# A helical minibinder against a phage-like protein from Lactobacillus

The site on this Lactobacillus phage-like protein poses a problem of mixed chemistry. Aromatic rings lie among hydroxyl groups and charges of both signs, so a binder must cover greasy surface while finding partners for the polar groups it displaces from water. All structures and changes in binding described here are computed predictions, not measurements.

Target sequence: MNLPKLDRAKTYENVRYFFKNNKTFDHYLEFSGENRFDIKSPRLEPTGTNKINFNTKENEMMKILHAQKIVYCVCVAINQCMNSPRRPYKKILIENFINLNTVSDISSMIGYSFSRTYRFKKEACIEFAQRFWVVQYQNNVSDVINLLAFNDHTPVKDM

Starting design, 64 residues: MNVKDAVIAVAEFVDENPQLSPEVVEDLKEILTEVEKAYDRNPTPELEQELIDFLLGLIEYYGQ

Folding the sequences together gives this model.
């Protein structure tokens, strides 16, 4: 059995789609009741983990708790990303996906060219996908969102 | 060549390459919008050349 190699291009696109598609991450924010600006702050625990009423609301509460876990895992994963002057991945993720600033705006903030900033964004997305997978596992997420893509048996040169 | 020419070249490349995934096509369209906004904000020859090189590099990357 061959171990699959990470498909970095597809992984980047999966992360971009997750954040930019207003039915994916925005949907989880809506269900969770979390404010987008709260994503930037580190959190130690998921919010809204209350006892569930056993009546007809049980299914709705489970969806809310799941969404709160997902949003928490996104926050933790972003905060775990590299954030140094040479690898400003956390800054880029926050500014592009949370604050909704353009790559041009971010380029000015971090002091790199437009093209270098875009390359950093791709790398930041790949690191995020790896951390997000691990954080979900650590938090016992039942329906894991897997953004990682792998080359199955395709030759490496196809990259 | 100018930024507008390079934007047109990417758009034509997308039309000529139906094997590109929908995700890549949407990313390229967003990139074109961001490039135009970046140039509109700071229309210097230095930025124009950087954006042209970036866009042509995308055609080269996906065209191989």
């Amino acid at each position: 059995m061959n171990l699959p190699k990470l498909d970095r291009a597809k992984t980047y696109e999966n992360v971009r789609y997750f954040f930019k598609n207003n039915k994916t991450f925005d949907h989880y924010l809506e269900f969770s009741g979390e404010n987008r600006f709260d994503i930037k702050s580190p959190r130690l625990e998921p919010t809204g983990t209350n006892k569930i009423n056993f009546n007809t609301k049980e299914n709705e509460m489970m969806k809310i708790l799941h969404a709160q876990k997902i949003v928490y895992c996104v926050c933790v994963a972003i905060n775990q990303c590299m954030n140094s002057p040479r690898r400003p991945y956390k800054k880029i993720l926050i500014e592009n996906f949370i604050n909704l600033n353009t790559v041009s705006d971010i380029s000015s903030m971090i002091g790199y060219s437009f093209s270098r900033t875009y390359r950093f964004k791709k790398e930041a997305c790949i690191e995020f996908a790896q951390r997000f997978w691990v954080v979900q596992y650590q938090n016992n997420v039942s329906d894991v969102i897997n953004l990682l893509a792998f080359n199955d048996h395709t030759p490496v040169k196809d990259m | 060549m100018n930024v507008k020419d390079a934007v047109i070249a990417v758009a034509e490349f997308v039309d000529e390459n139906p094997q590109l995934s929908p995700e890549v096509v949407e990313d390229l369209k967003e990139i074109l919008t961001e490039v135009e906004k970046a140039y509109d904000r700071n229309p210097t020859p230095e930025l124009e050349q950087e954006l042209i090189d970036f866009l042509l590099g995308l055609i080269e990357y996906y065209g191989q």

The binder's second and third helices face the target's aromatic F114 and Y118, flanked by R16 on one side and D105 on the other. Each mutant is made from, and compared with, the working design, meaning the best so far.

## V35F

V35F: a worse binder, by prediction. In the binder's second helix, V35 rests against target F114. Phenylalanine keeps the nonpolar character but may be too large for the space. The mutant has no reliable placement on the target, so its contacts are unknown.

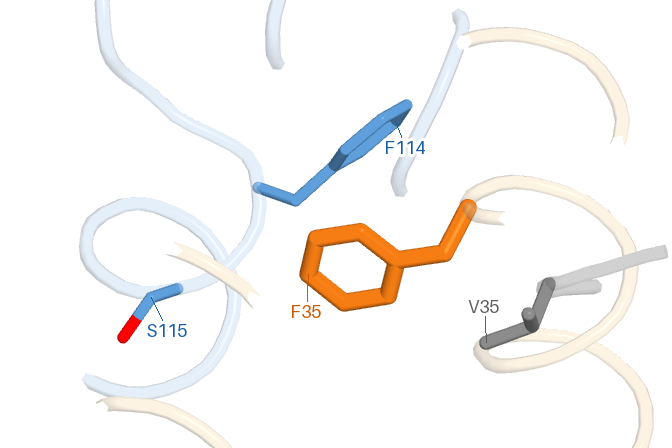
V35F near target F114 and S115, with the old side chain gray, the new one orange and target residues blue. Throughout, dashed lines are the polar contacts of just the one model drawn; the text follows the consensus of the predictions, so the two can differ.

## E23F/E50Q/F54I

Following E23F/E50Q/F54I, the binder is predicted to bind much more weakly. Binder E23 forms a salt bridge with target K10. In the third helix, E50 hydrogen-bonds to the backbone of target F114 and S115, while F54 lies against both and Y118. Two charges and a ring vanish together, leaving the pose uncertain and the blame unassigned.

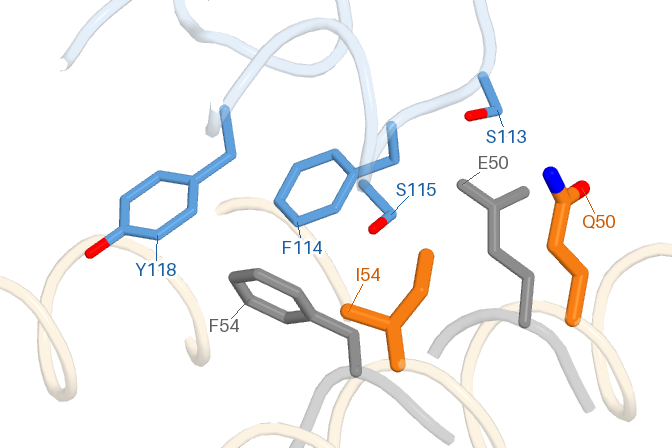
E50Q and F54I beside target S113, F114, S115 and Y118.

## I31V

For the I31V mutant, binding probably deteriorates. Binder I31, in the second helix, leans on target Y118. Valine is one carbon smaller and may cover the ring less well, though no dependable pose confirms this.

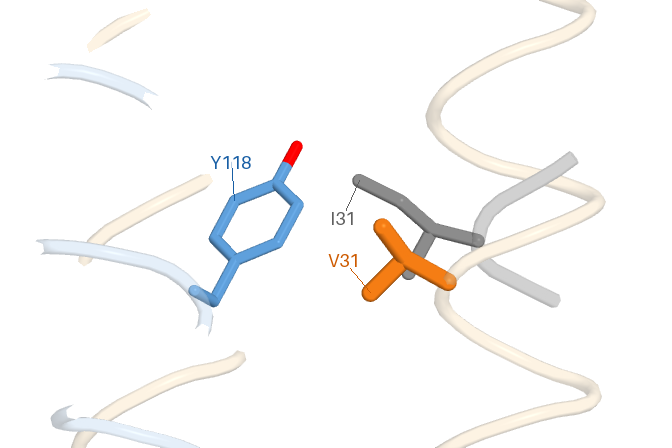
I31V next to target Y118.

## I31T/R41A/L51I

Should I31T/R41A/L51I be made, recognition of the target is expected to deteriorate. The binder puts a polar group by target Y118, gives up R41's salt bridge to target D105, and reshapes the leucine touching target F114. Any of these could contribute, and the complex is unresolved.

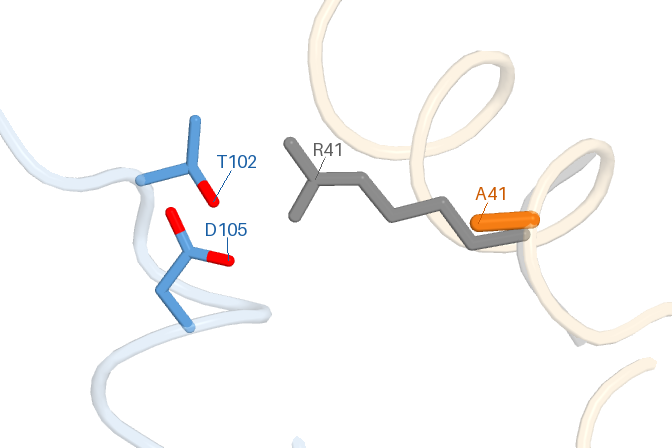
R41A, overlaid on the earlier pose, with target T102 and D105.

## E50F

In the computational screen, E50F is predicted to weaken binding greatly. Phenylalanine cannot replace the hydrogen bonds from binder E50 to the backbone of target F114 and S115. No clear pose emerges, but a bulky ring plausibly suits this polar spot poorly.

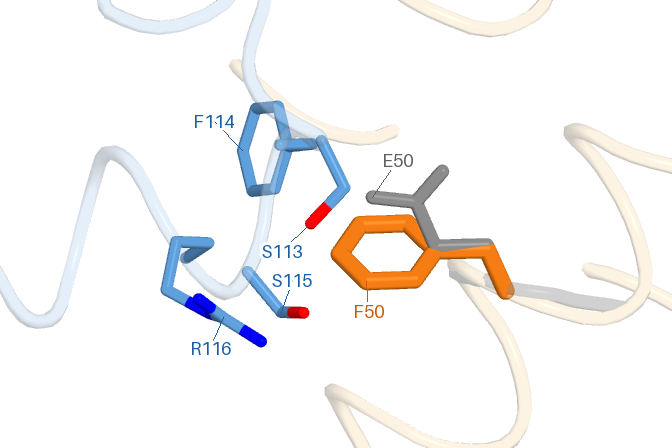
E50F, overlaid on the earlier pose, with target S113, F114, S115 and R116.

## E34D

E34D: a better predicted binder. Midway along the second helix, E34 simply rests against target V103. Aspartate keeps that contact, adds one with target F114, and hydrogen-bonds to target T102 and S104 and to the backbone of V103 and S104. The shorter chain seems to hold its carboxylate where these donors converge.

Binder E26 also gains a backbone hydrogen bond with target R16. This mutant becomes the working design.

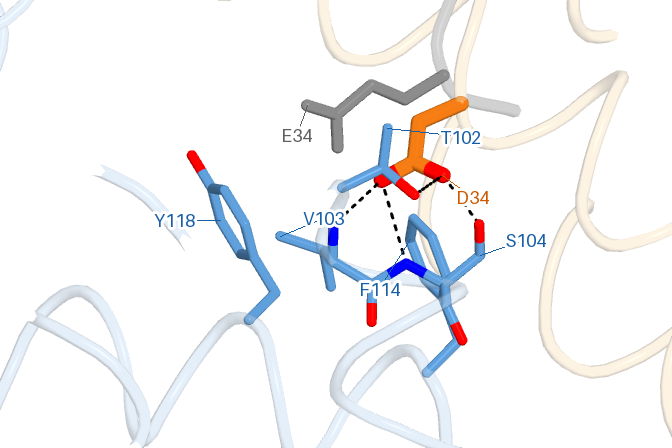
E34D among target T102, V103, S104, F114 and Y118.

## E30N

Following E30N, modelled binding is much weaker. In the working design, E30 of the second helix pairs with target R16 and K20. Asparagine is shorter and neutral, so it cannot form these salt bridges, which may be why no convincing complex is found.

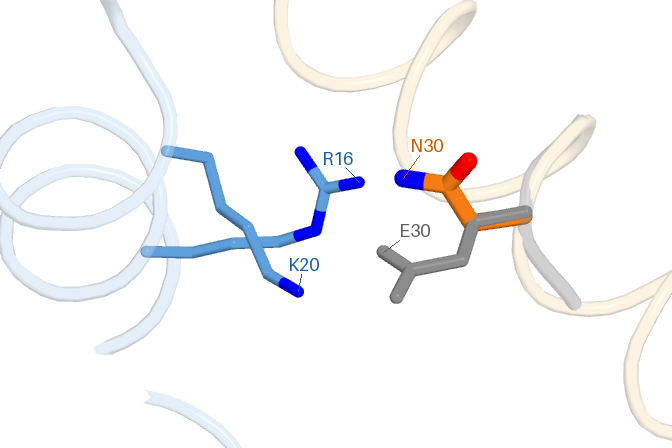
E30N, overlaid on the earlier pose, with target R16 and K20.

## E50D

For the E50D mutant, predicted binding improves. Binder E50 by now hydrogen-bonds to target S113 and the backbone of F114 and S115, whereas aspartate only grazes these residues. Far away, binder loop residue S21 gains a hydrogen bond to target E13. The local contacts do not explain the gain. E50D joins E34D in the working design.

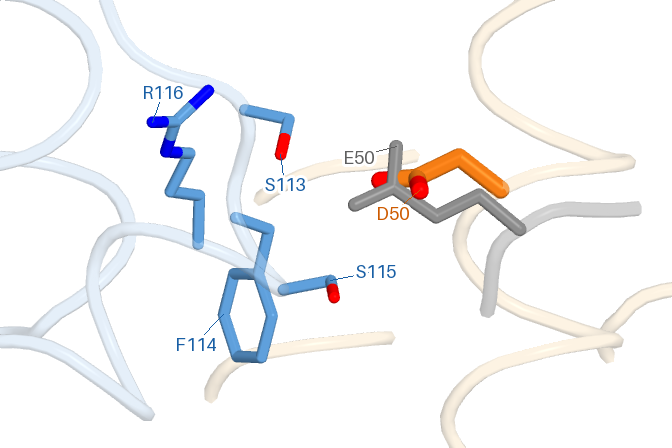
E50D beside target S113, F114, S115 and R116.

## A38S

Should A38S be made, recognition is expected to worsen. At this second-helix position, alanine and serine both just brush target S104 and F114, and the mutant even gains a hydrogen bond from binder D50 to target S115. The contacts offer no clear cause, and alanine stays.

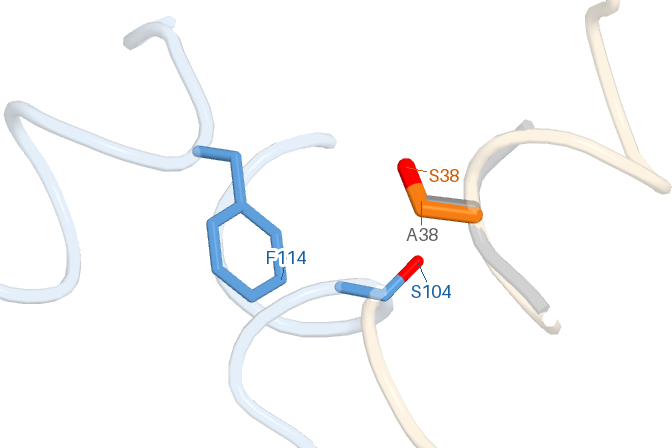
A38S near target S104 and F114.

## S21D/R41Y/L51R

The screen predicts that S21D/R41Y/L51R weakens binding sharply. The binder brings an acid toward target E13, loses R41's salt bridge to target D105, and swaps the leucine against target F114 for a charged residue. Each looks unfavorable, but they are not tested separately, and the pose is unclear.

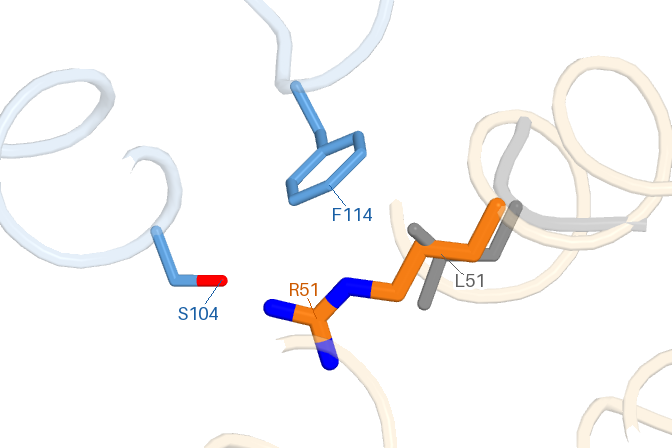
L51R near target S104 and F114.

## V35M/D50H/L58D

V35M/D50H/L58D: a far worse binder in prediction. Methionine lengthens the side chain against target F114, histidine replaces the acid near target S115, and aspartate puts a charge where binder L58 skims target Y118. Crowding or misplaced charge could be responsible, but the mutant cannot be positioned reliably.

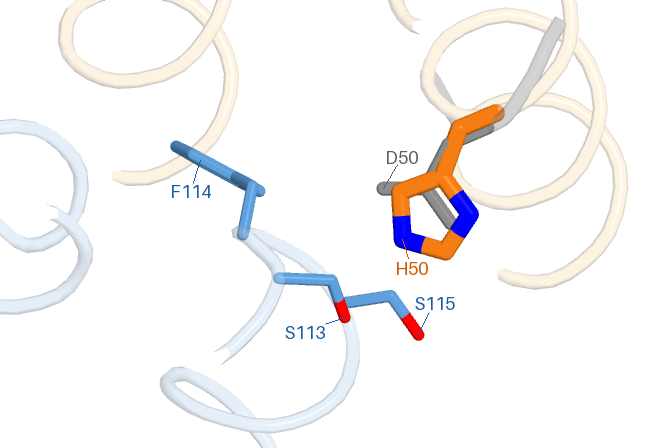
D50H, overlaid on the earlier pose, with target S113, F114 and S115.

## D27Q

Following D27Q, the binder is expected to bind far more weakly. D27, in the second helix, hydrogen-bonds to target Y12 and Y118 and forms a salt bridge with target R16. Glutamine may disturb that network without offering anything in exchange, though its own contacts are undetermined.

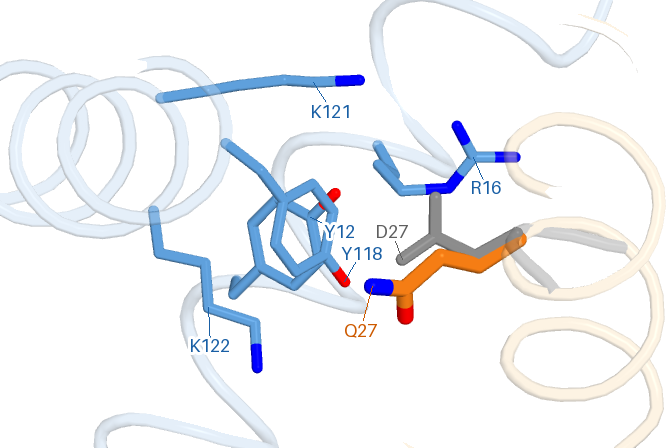
D27Q, overlaid on the earlier pose, with target Y12, R16, Y118, K121 and K122.

## D50F

For the D50F mutant, binding probably deteriorates severely. Binder D50 makes only glancing contact with target S113, F114 and S115, yet phenylalanine again leaves no trustworthy pose. The position appears to prefer a compact acid to a ring.

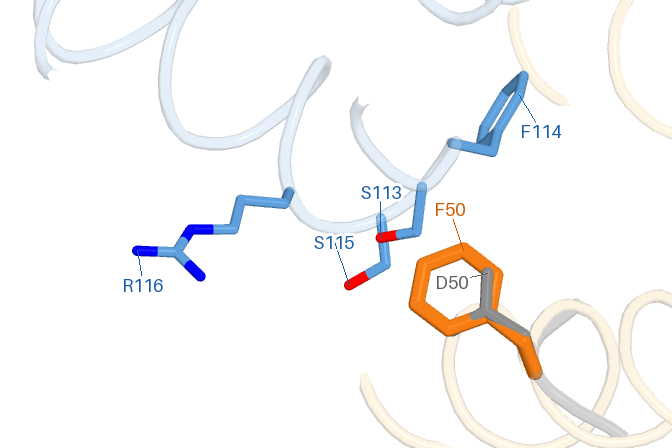
D50F, overlaid on the earlier pose, with target S113, F114, S115 and R116.

## E23K

Should E23K be made, modelled recognition falls steeply. In the working design, E23 of the second helix lies against target E13, R16 and Y17 and forms a salt bridge with R16. Lysine would turn that attraction into repulsion, a plausible reason why the complex is poorly defined.

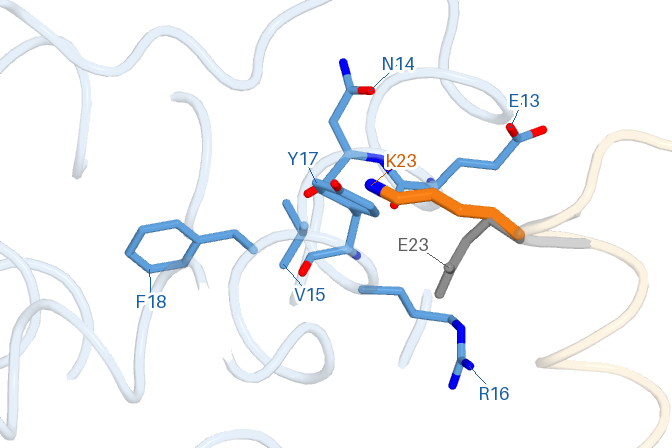
E23K, overlaid on the earlier pose, with target residues E13 through F18.

## D27M/A38S/L47N

In the screen, D27M/A38S/L47N is predicted to strengthen binding. Binder M27 gives up aspartate's polar network and keeps only its contact with target R16. Binder S38 now settles against target F114, while position 47, in the third helix, has no lasting target contact before or after.

Elsewhere, binder E26 gains a salt bridge to target K20, and binder D50 hydrogen-bonds to the side chain and backbone of target S115. Binder S21, E23 and V24 release target E13. This suggests a shift in how the binder sits, but no single mutation can be credited; A38S alone was predicted to be harmful. All three are carried forward.

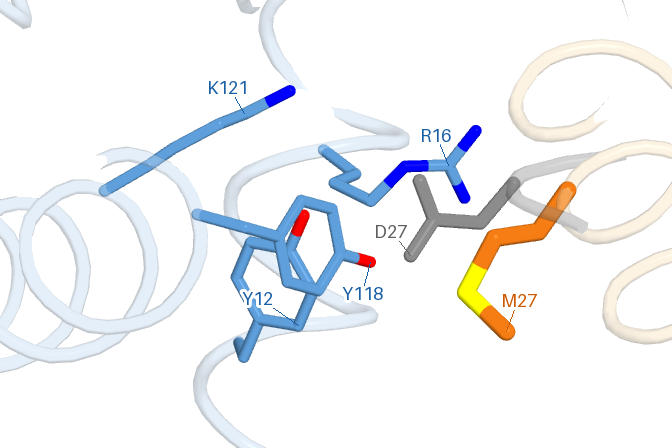
D27M with target Y12, R16, Y118 and K121.

## I31L/K37R/F54Y

I31L/K37R/F54Y: a much worse predicted binder. Binder I31 and F54 both touch target Y118, with F54 also covering target F114 and S115. Binder K37 hydrogen-bonds to target T102 and pairs with D105. Although each mutation is conservative, together they leave no credible pose, hinting that exact shape matters somewhere among them.

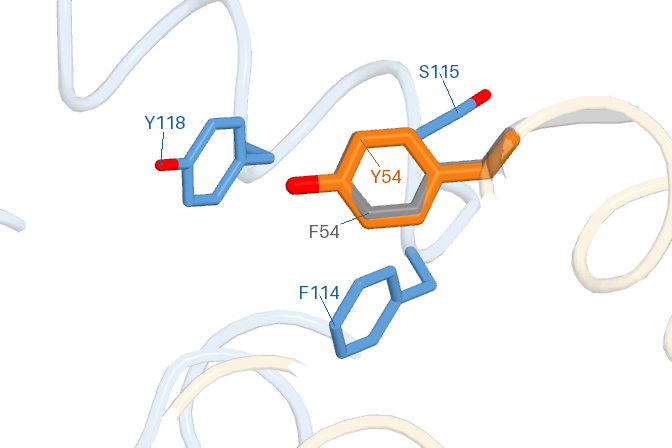
F54Y, overlaid on the earlier pose, with target F114, S115 and Y118.

## The final design

The best design overall carries D27M/E34D/A38S/L47N/E50D. It is predicted to bind far better than the starting design, through a confidently modelled interface.

Final sequence: MNVKDAVIAVAEFVDENPQLSPEVVEMLKEILTDVEKSYDRNPTPENEQDLIDFLLGLIEYYGQ

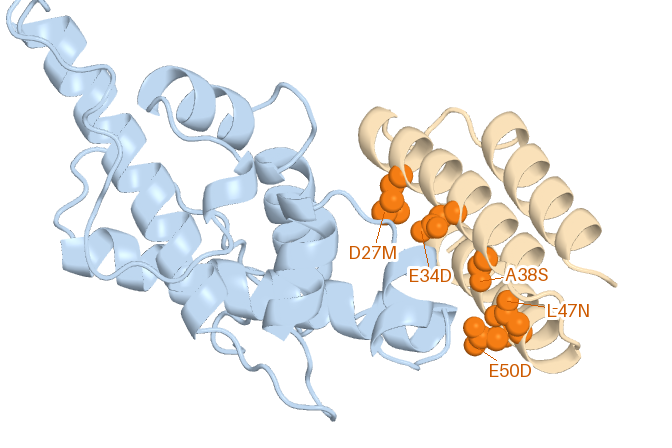
The final complex, target pale blue and binder pale orange, with side chains that differ from the start as orange spheres.

## What this target wants

The predictions favor a fitted nonpolar core: binder I31, V35, L51 and F54 over target F114 and Y118. Both trimming position 31 and enlarging position 35 lower predicted binding.

Around that core they favor short acids, with aspartate outperforming glutamate at binder position 34, facing target T102 to S104, and at position 50, facing target F114 and S115. Complementary charges complete the modelled interface. Binder E26 and E30 meet target K20 and R16, while binder K37 and R41 meet target D105, though these two are changed only alongside other mutations.

The predictions argue against phenylalanine at binder positions 35 and 50, asparagine at 30, lysine at 23 and glutamine at 27. Methionine at 27 and serine at 38 are supported only in combination with each other and L47N.